The target is the protein annotated as RNA signal recognition particle 4.5S RNA.

Target sequence: MEGMERYVDGFLLPIAKDKVNEYREMAQKSGEIWRELGALEYYECVGDDLDVEDMVSFKKAANASEDETVIFSWVVFESKEHRDRVNEALMSDPRIKEMMESGVEPPFDYRRMAYGGFKTLVRL

Starting minibinder sequence: SSDEEERVIREFQKEAFQKMWGQGYRYKKLYEDGKISEEEYEELKEKLSEEIDKFVDELKEKLEEIFERARRQ

Co-folded model of the target and the binder:
Amino acid sequence: MEGMERYVDGFLLPIAKDKVNEYREMAQKSGEIWRELGALEYYECVGDDLDVEDMVSFKKAANASEDETVIFSWVVFESKEHRDRVNEALMSDPRIKEMMESGVEPPFDYRRMAYGGFKTLVRL
Amino acid sequence: SSDEEERVIREFQKEAFQKMWGQGYRYKKLYEDGKISEEEYEELKEKLSEEIDKFVDELKEKLEEIFERARRQ
């Protein structure tokens, strides 16, 4: 049954505010490749209303400094098996290899990125 | 177990991104700072390209092994 076994990779990372445009450009290119390879949906979101009381904020969860904002993103797949195949294909895509070889400074610190896979619990 | 499989894949992907993207940036920085020649920079880029291909092959092998074990369960 469609959607019963959908799988989501999630990302949460702090980023310098002056790197957001650079990140967007990279994410646009990589996201187009993800979609071409079969990902069902792809979202990259930048923090806007993150100051909350009586809850853990996304800034705290991402360990973001006052001069940073937060990126919250996800990629949706048909299943965990599909996610593994798409991500394998992504890692072997010549355009991803070209990006790694480009010499362009990464616009974010992957060591500060939270990443993981999630099973669908509820889908409406 | 599926947790072990996820950890192996994530470690491999993290290692690839950490080593390869960071390495490409470092080589370009050395060249732009005049610490290596254009010829040396081109040689390092070729070695990086070969390293990327090797990691991709290793990833494919690891995923196939994990996939076969999971299907036998």

All structures here are predicted, and every change in binding is a computational estimate drawn from them, not a measurement.

## Round 1

Problem: How does I52L/R71W, a pair of mutations in the binder's third helix, compare with the starting design?

Solution: Predicted affinity is lower, so the start remains the working design. Binder Ile52 lies against target Lys97, Met100 and Glu101, while binder Arg71 has no lasting contact. The mutant cannot be placed reliably on the target, so contacts offer no explanation, and neither mutation can be blamed alone.

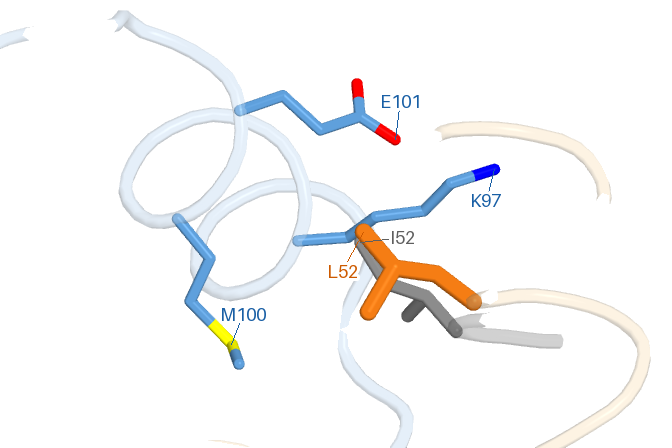
I52L beside target Lys97, Met100 and Glu101, with the old side chain gray, the new one orange and target residues blue. In every panel, a dashed line is a polar contact in that particular model; only those that persist from model to model count as bonds in the text.

## Round 2

Problem: What happens when M20F puts an aromatic ring in the first helix?

Solution: Predicted affinity is far higher, and M20F enters the working design. Both side chains touch target Met100, but the rigid ring may fit it better. Binder Phe12 also gains contact with target Met91, and binder Tyr25 gains a backbone hydrogen bond to target Ser102 and contact with Gly103. Binder Trp21 loses its links to target Val104 and Pro107.

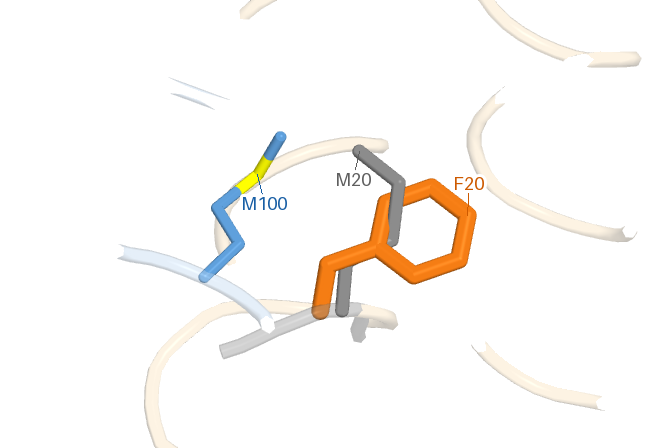
M20F with target Met100.

## Round 3

Problem: Y25R trades a ring for a positive charge in the second helix. What is the effect?

Solution: The mutation is predicted to destabilize the complex greatly. Binder Tyr25 lies along the target loop from Gly103 to Pro106, with its backbone bonded to Ser102. The arginine variant yields no trustworthy arrangement, so it is only an inference that this loop prefers a flat ring.

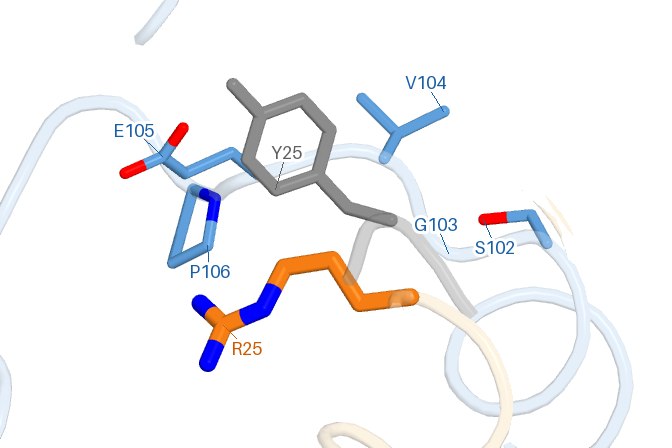
Y25R beside the target loop from Ser102 to Pro106.

## Round 4

Problem: Does Q18F, in the first helix, change predicted binding?

Solution: It is expected to hurt. Binder Gln18 only grazes target Tyr110, whereas phenylalanine meets target Phe108, Tyr110 and Met113. The binder shifts, however: although it picks up other contacts, its Ile9, Phe12 and Phe17 lose target Asp84, Met91 and Tyr110, respectively, and its Arg10 approaches the similarly charged target Lys80. The rearrangement may cost more than the ring adds.

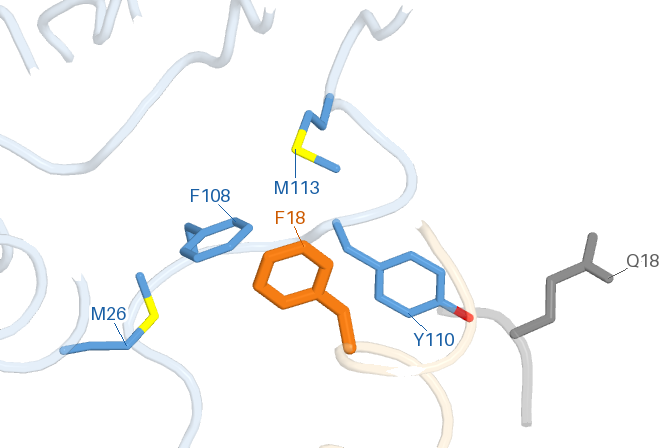
Q18F with target Met26, Phe108, Tyr110 and Met113, the old binder overlaid on the new pose.

## Round 5

Problem: D53N removes a negative charge from the third helix. How does the design respond?

Solution: Predicted affinity is about the same, and the working design keeps Asp53. Its salt bridge to target Lys97 becomes a hydrogen bond with asparagine, suggesting that a neutral polar partner serves this lysine about as well.

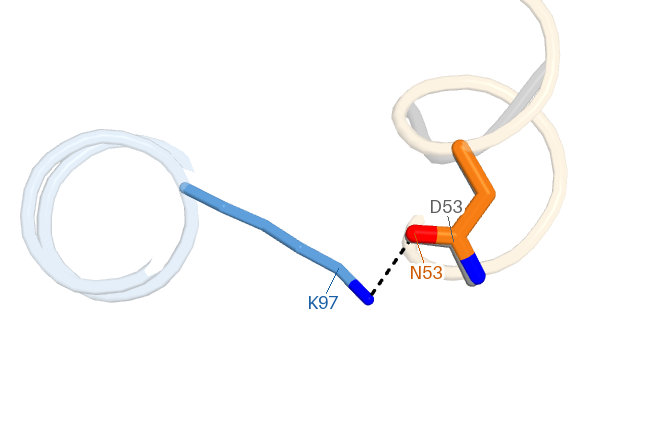
D53N with target Lys97.

## Round 6

Problem: What follows from L48D, which adds a negative charge to the third helix?

Solution: Predicted affinity is far lower. Binder Leu48 rests against target Glu101, while aspartate only brushes that residue and target Met100. The likely costs are lost nonpolar packing and a carboxylate placed near an acidic side chain. New contacts elsewhere, with target Tyr110 and Met91, do not compensate.

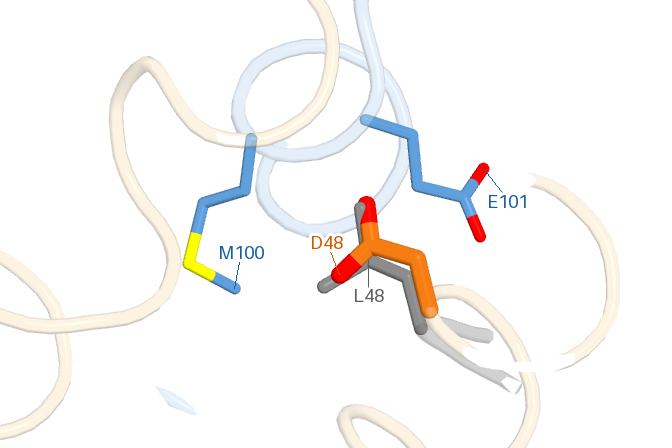
L48D near target Met100 and Glu101.

## Round 7

Problem: F17W enlarges an aromatic side chain in the first helix. How does it fare?

Solution: Predicted binding is essentially unchanged, so Phe17 stays in the binder. It touches target Tyr110 and Met113, and tryptophan keeps both while also reaching target Phe108. The patch apparently has room for a larger ring without rewarding it.

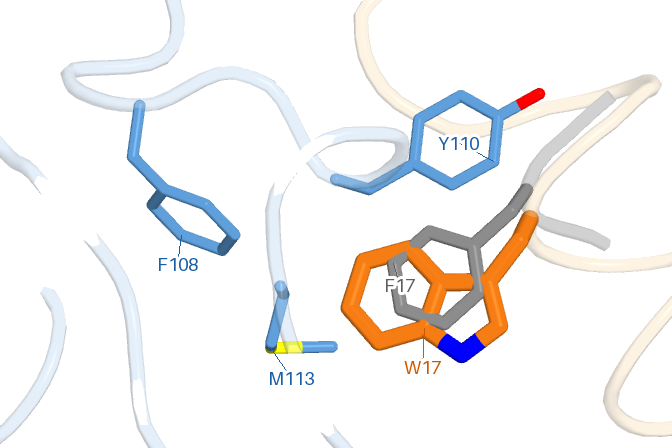
F17W with target Phe108, Tyr110 and Met113.

## Round 8

Problem: What does L59M, in the third helix, do to the complex?

Solution: Its predicted stability holds about level, and the mutation is not kept. Leucine and methionine both sit against target Glu88 and Met91. These similarly sized nonpolar side chains seem to do the same job.

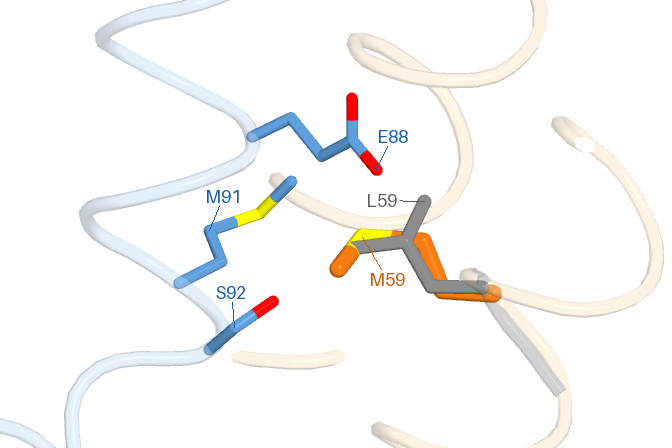
L59M near target Glu88, Met91 and Ser92.

## Round 9

Problem: F67L removes a ring late in the third helix. What is the outcome?

Solution: It is expected neither to help nor to hurt, and the binder retains Phe67. Neither side chain makes a persistent contact with the target, which probably explains the indifference.

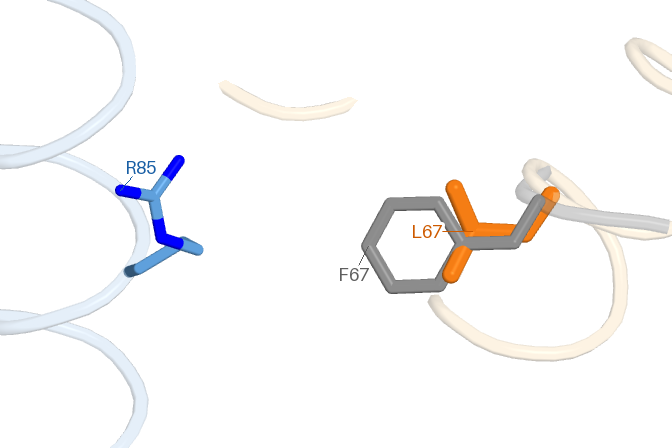
F67L with target Arg85.

## Round 10

Problem: How does E6Q, an exchange of acid for amide early in the first helix, compare with the working design?

Solution: Predicted affinity hardly moves, and the working design is unchanged. Binder Glu6 forms a salt bridge with target Lys80, and glutamine replaces it with a hydrogen bond. As at binder position 53, the charge itself appears dispensable.

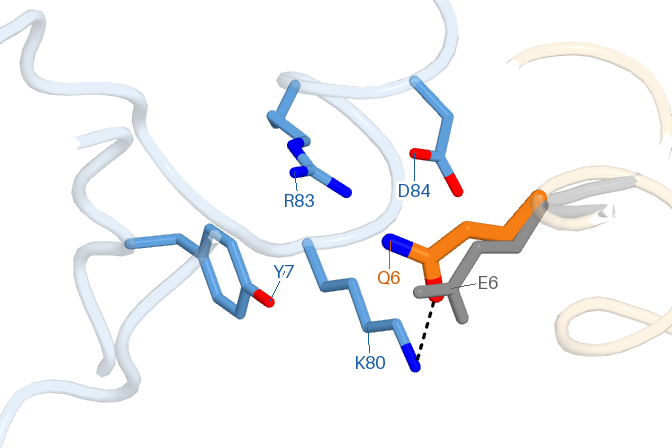
E6Q near target Tyr7, Lys80, Arg83 and Asp84.

## Round 11

Problem: F20P/L63A alters the first and third helices together. What results?

Solution: The pair is predicted to destabilize the complex severely. Binder Phe20 normally meets target Met100, and binder Leu63 meets target Glu88, but the mutant's position on the target is uncertain. Proline may disturb the helix as well as removing the ring, and alanine offers less surface, though their effects cannot be separated.

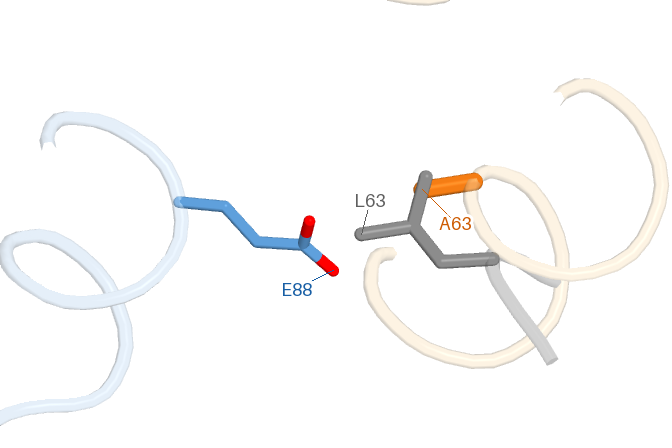
L63A with target Glu88.

## Round 12

Problem: What is the effect of R10E/F17V, two mutations in the first helix?

Solution: Predicted affinity is much lower. Binder Arg10 sits near the positive target Arg83, and glutamate removes that pairing and touches target Tyr115. Binder Val17 contacts target Phe108 in place of Tyr110 and Met113. Among other changes, binder Tyr25 loses its backbone bond to target Ser102. Lost aromatic packing plausibly contributes, but this round isolates neither mutation.

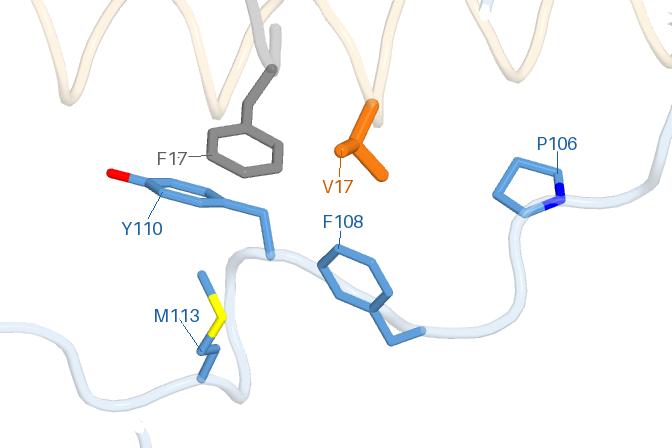
F17V near target Pro106, Phe108, Tyr110 and Met113.

## Round 13

Problem: D53W brings a large aromatic side chain to the third helix. How does predicted binding respond?

Solution: The mutation is expected to hurt badly. Tryptophan leans against target Lys97 but gives up the salt bridge, and binder Phe12 and Leu59 lose target Met91 and Glu88, respectively. Since asparagine is tolerated here, bulk or the loss of a polar partner is a likelier cause than the missing charge.

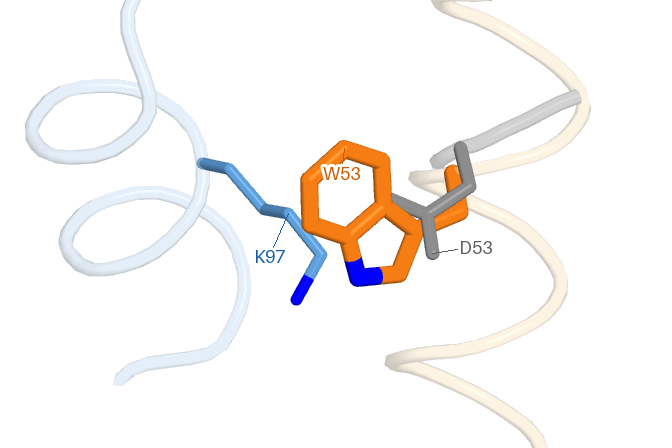
D53W with target Lys97.

## Round 14

Problem: What happens when F17R places a positive charge in the first helix?

Solution: Predicted affinity is lower. Arginine keeps the contact that binder Phe17 makes with target Tyr110 but loses target Met113. A flexible, charged chain probably covers this largely nonpolar patch less well than phenylalanine or tryptophan.

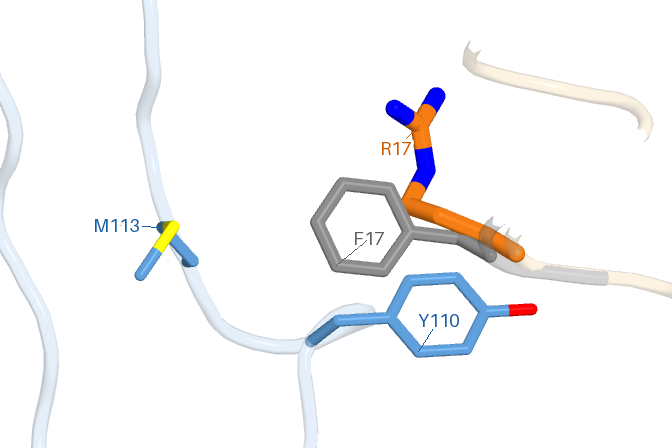
F17R with target Tyr110 and Met113.

## Round 15

Problem: A16F exchanges a small side chain for a large one in the first helix. How does it fare?

Solution: It is predicted to stabilize the complex and joins M20F in the working design. Binder Ala16 has no consistent contact, whereas phenylalanine reaches target Met91, Ile96 and Met100, probably filling unused hydrophobic space. Target Met100 also gains contact with binder Trp21 and loses it with binder Ile52.

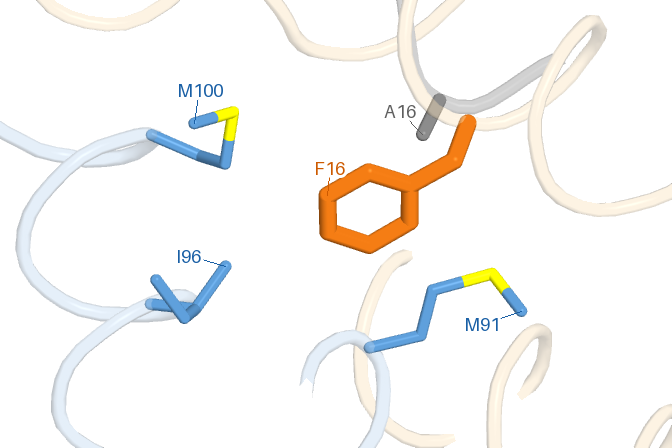
A16F with target Met91, Ile96 and Met100.

## Round 16

Problem: S49W exchanges a small side chain for a large one in the third helix. What is the result?

Solution: Predicted affinity falls steeply, and the mutation is dropped. Binder Ser49 forms hydrogen bonds with target Lys97 and Glu101. Tryptophan touches both, along with target Glu98, but makes neither bond. This charged surface seems to favor a small polar group over added contact area.

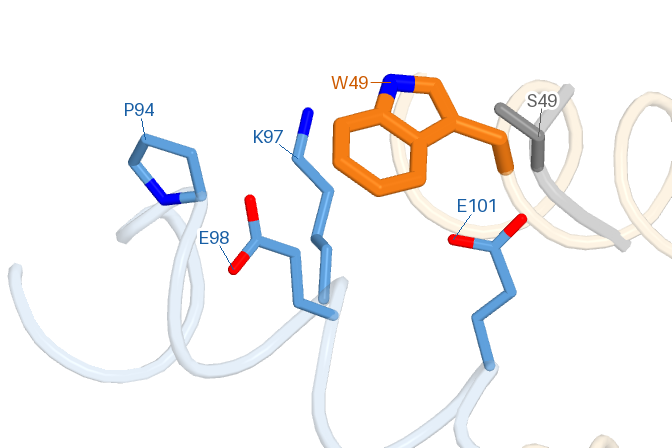
S49W near target Pro94, Lys97, Glu98 and Glu101.

## Round 17

Problem: How does E6S/I52Y, spanning the first and third helices, compare with the working design?

Solution: Predicted affinity is higher, and both mutations are carried forward. Binder Glu6 pairs with target Lys80 but lies near the negative target Asp84; serine gives up the salt bridge and hydrogen bonds to Asp84. Binder Tyr52 keeps isoleucine's contact with target Lys97, reaches target Met100 and bonds to the backbone of target Met91. Eased repulsion, the tyrosine's fit or both could be responsible.

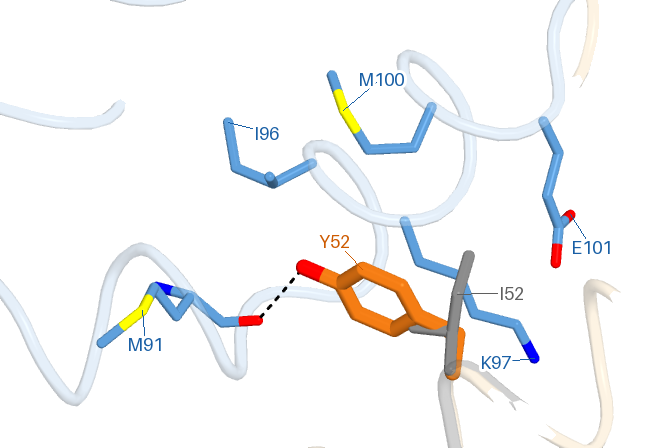
I52Y near target Met91, Ile96, Lys97, Met100 and Glu101.

## Round 18

Problem: What does F17V, in the first helix, do on its own?

Solution: It is expected to hurt, so the binder keeps Phe17. Valine holds on to target Tyr110 but loses Met113, and binder Gly24 loses its backbone hydrogen bond to target Met100. Every substitution here that loses Met113 accompanies lower predicted affinity, suggesting that the reach of a ring matters.

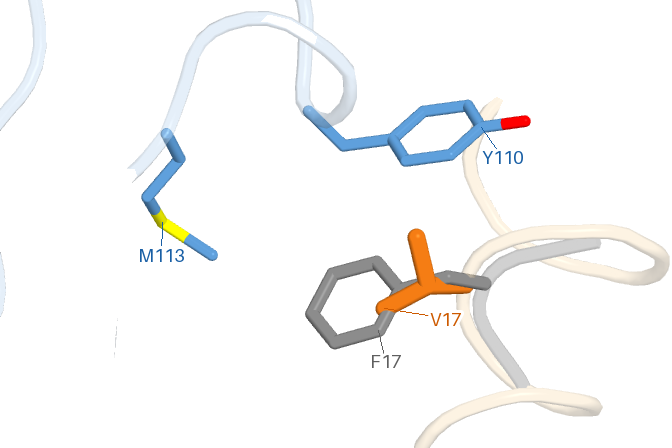
F17V with target Tyr110 and Met113.

## The resulting design

The best design in the series comes from round 17. It carries E6S/A16F/M20F/I52Y, with a confidently modelled interface and far higher predicted affinity than the start.

Final sequence: SSDEESRVIREFQKEFFQKFWGQGYRYKKLYEDGKISEEEYEELKEKLSEEYDKFVDELKEKLEEIFERARRQ

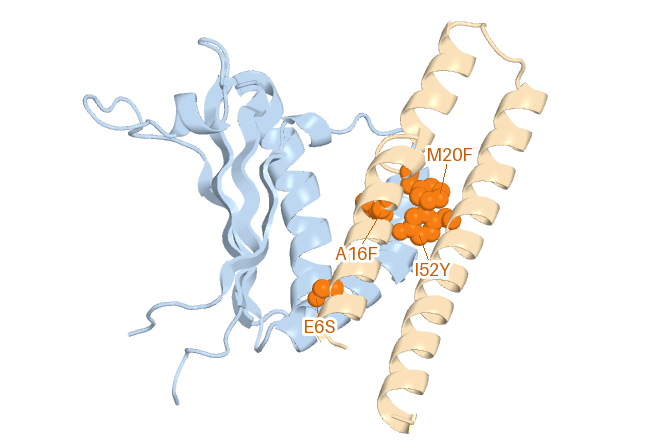
The whole final complex, with the target pale blue, the binder pale orange and the side chains that differ from the start as orange spheres.

## What the target wants

The predictions favor an aromatic center. Binder Phe16 and Phe20, each supported by a single mutation, cover the nonpolar surface around target Ile96 and Met100. Binder position 17 suits phenylalanine or tryptophan, spanning target Tyr110 and Met113, and binder Tyr25 lines the target loop from Ser102 to Pro106. Binder Trp21 also contacts this region, although it is never varied.

Along the binder's third helix, the predictions favor nonpolar leucine at 48, leucine or methionine at 59, and compact polar side chains at 49 and 53 that can bond to target Lys97. Binder Tyr52 and Ser6 are supported only as a pair.

The changes to avoid are tryptophan at binder positions 49 and 53, aspartate at 48, arginine at 17 or 25, valine at 17 and phenylalanine at 18. Added bulk is predicted to pay where it fills nonpolar space, and to cost where it replaces polar bonds or shifts the binder on the target.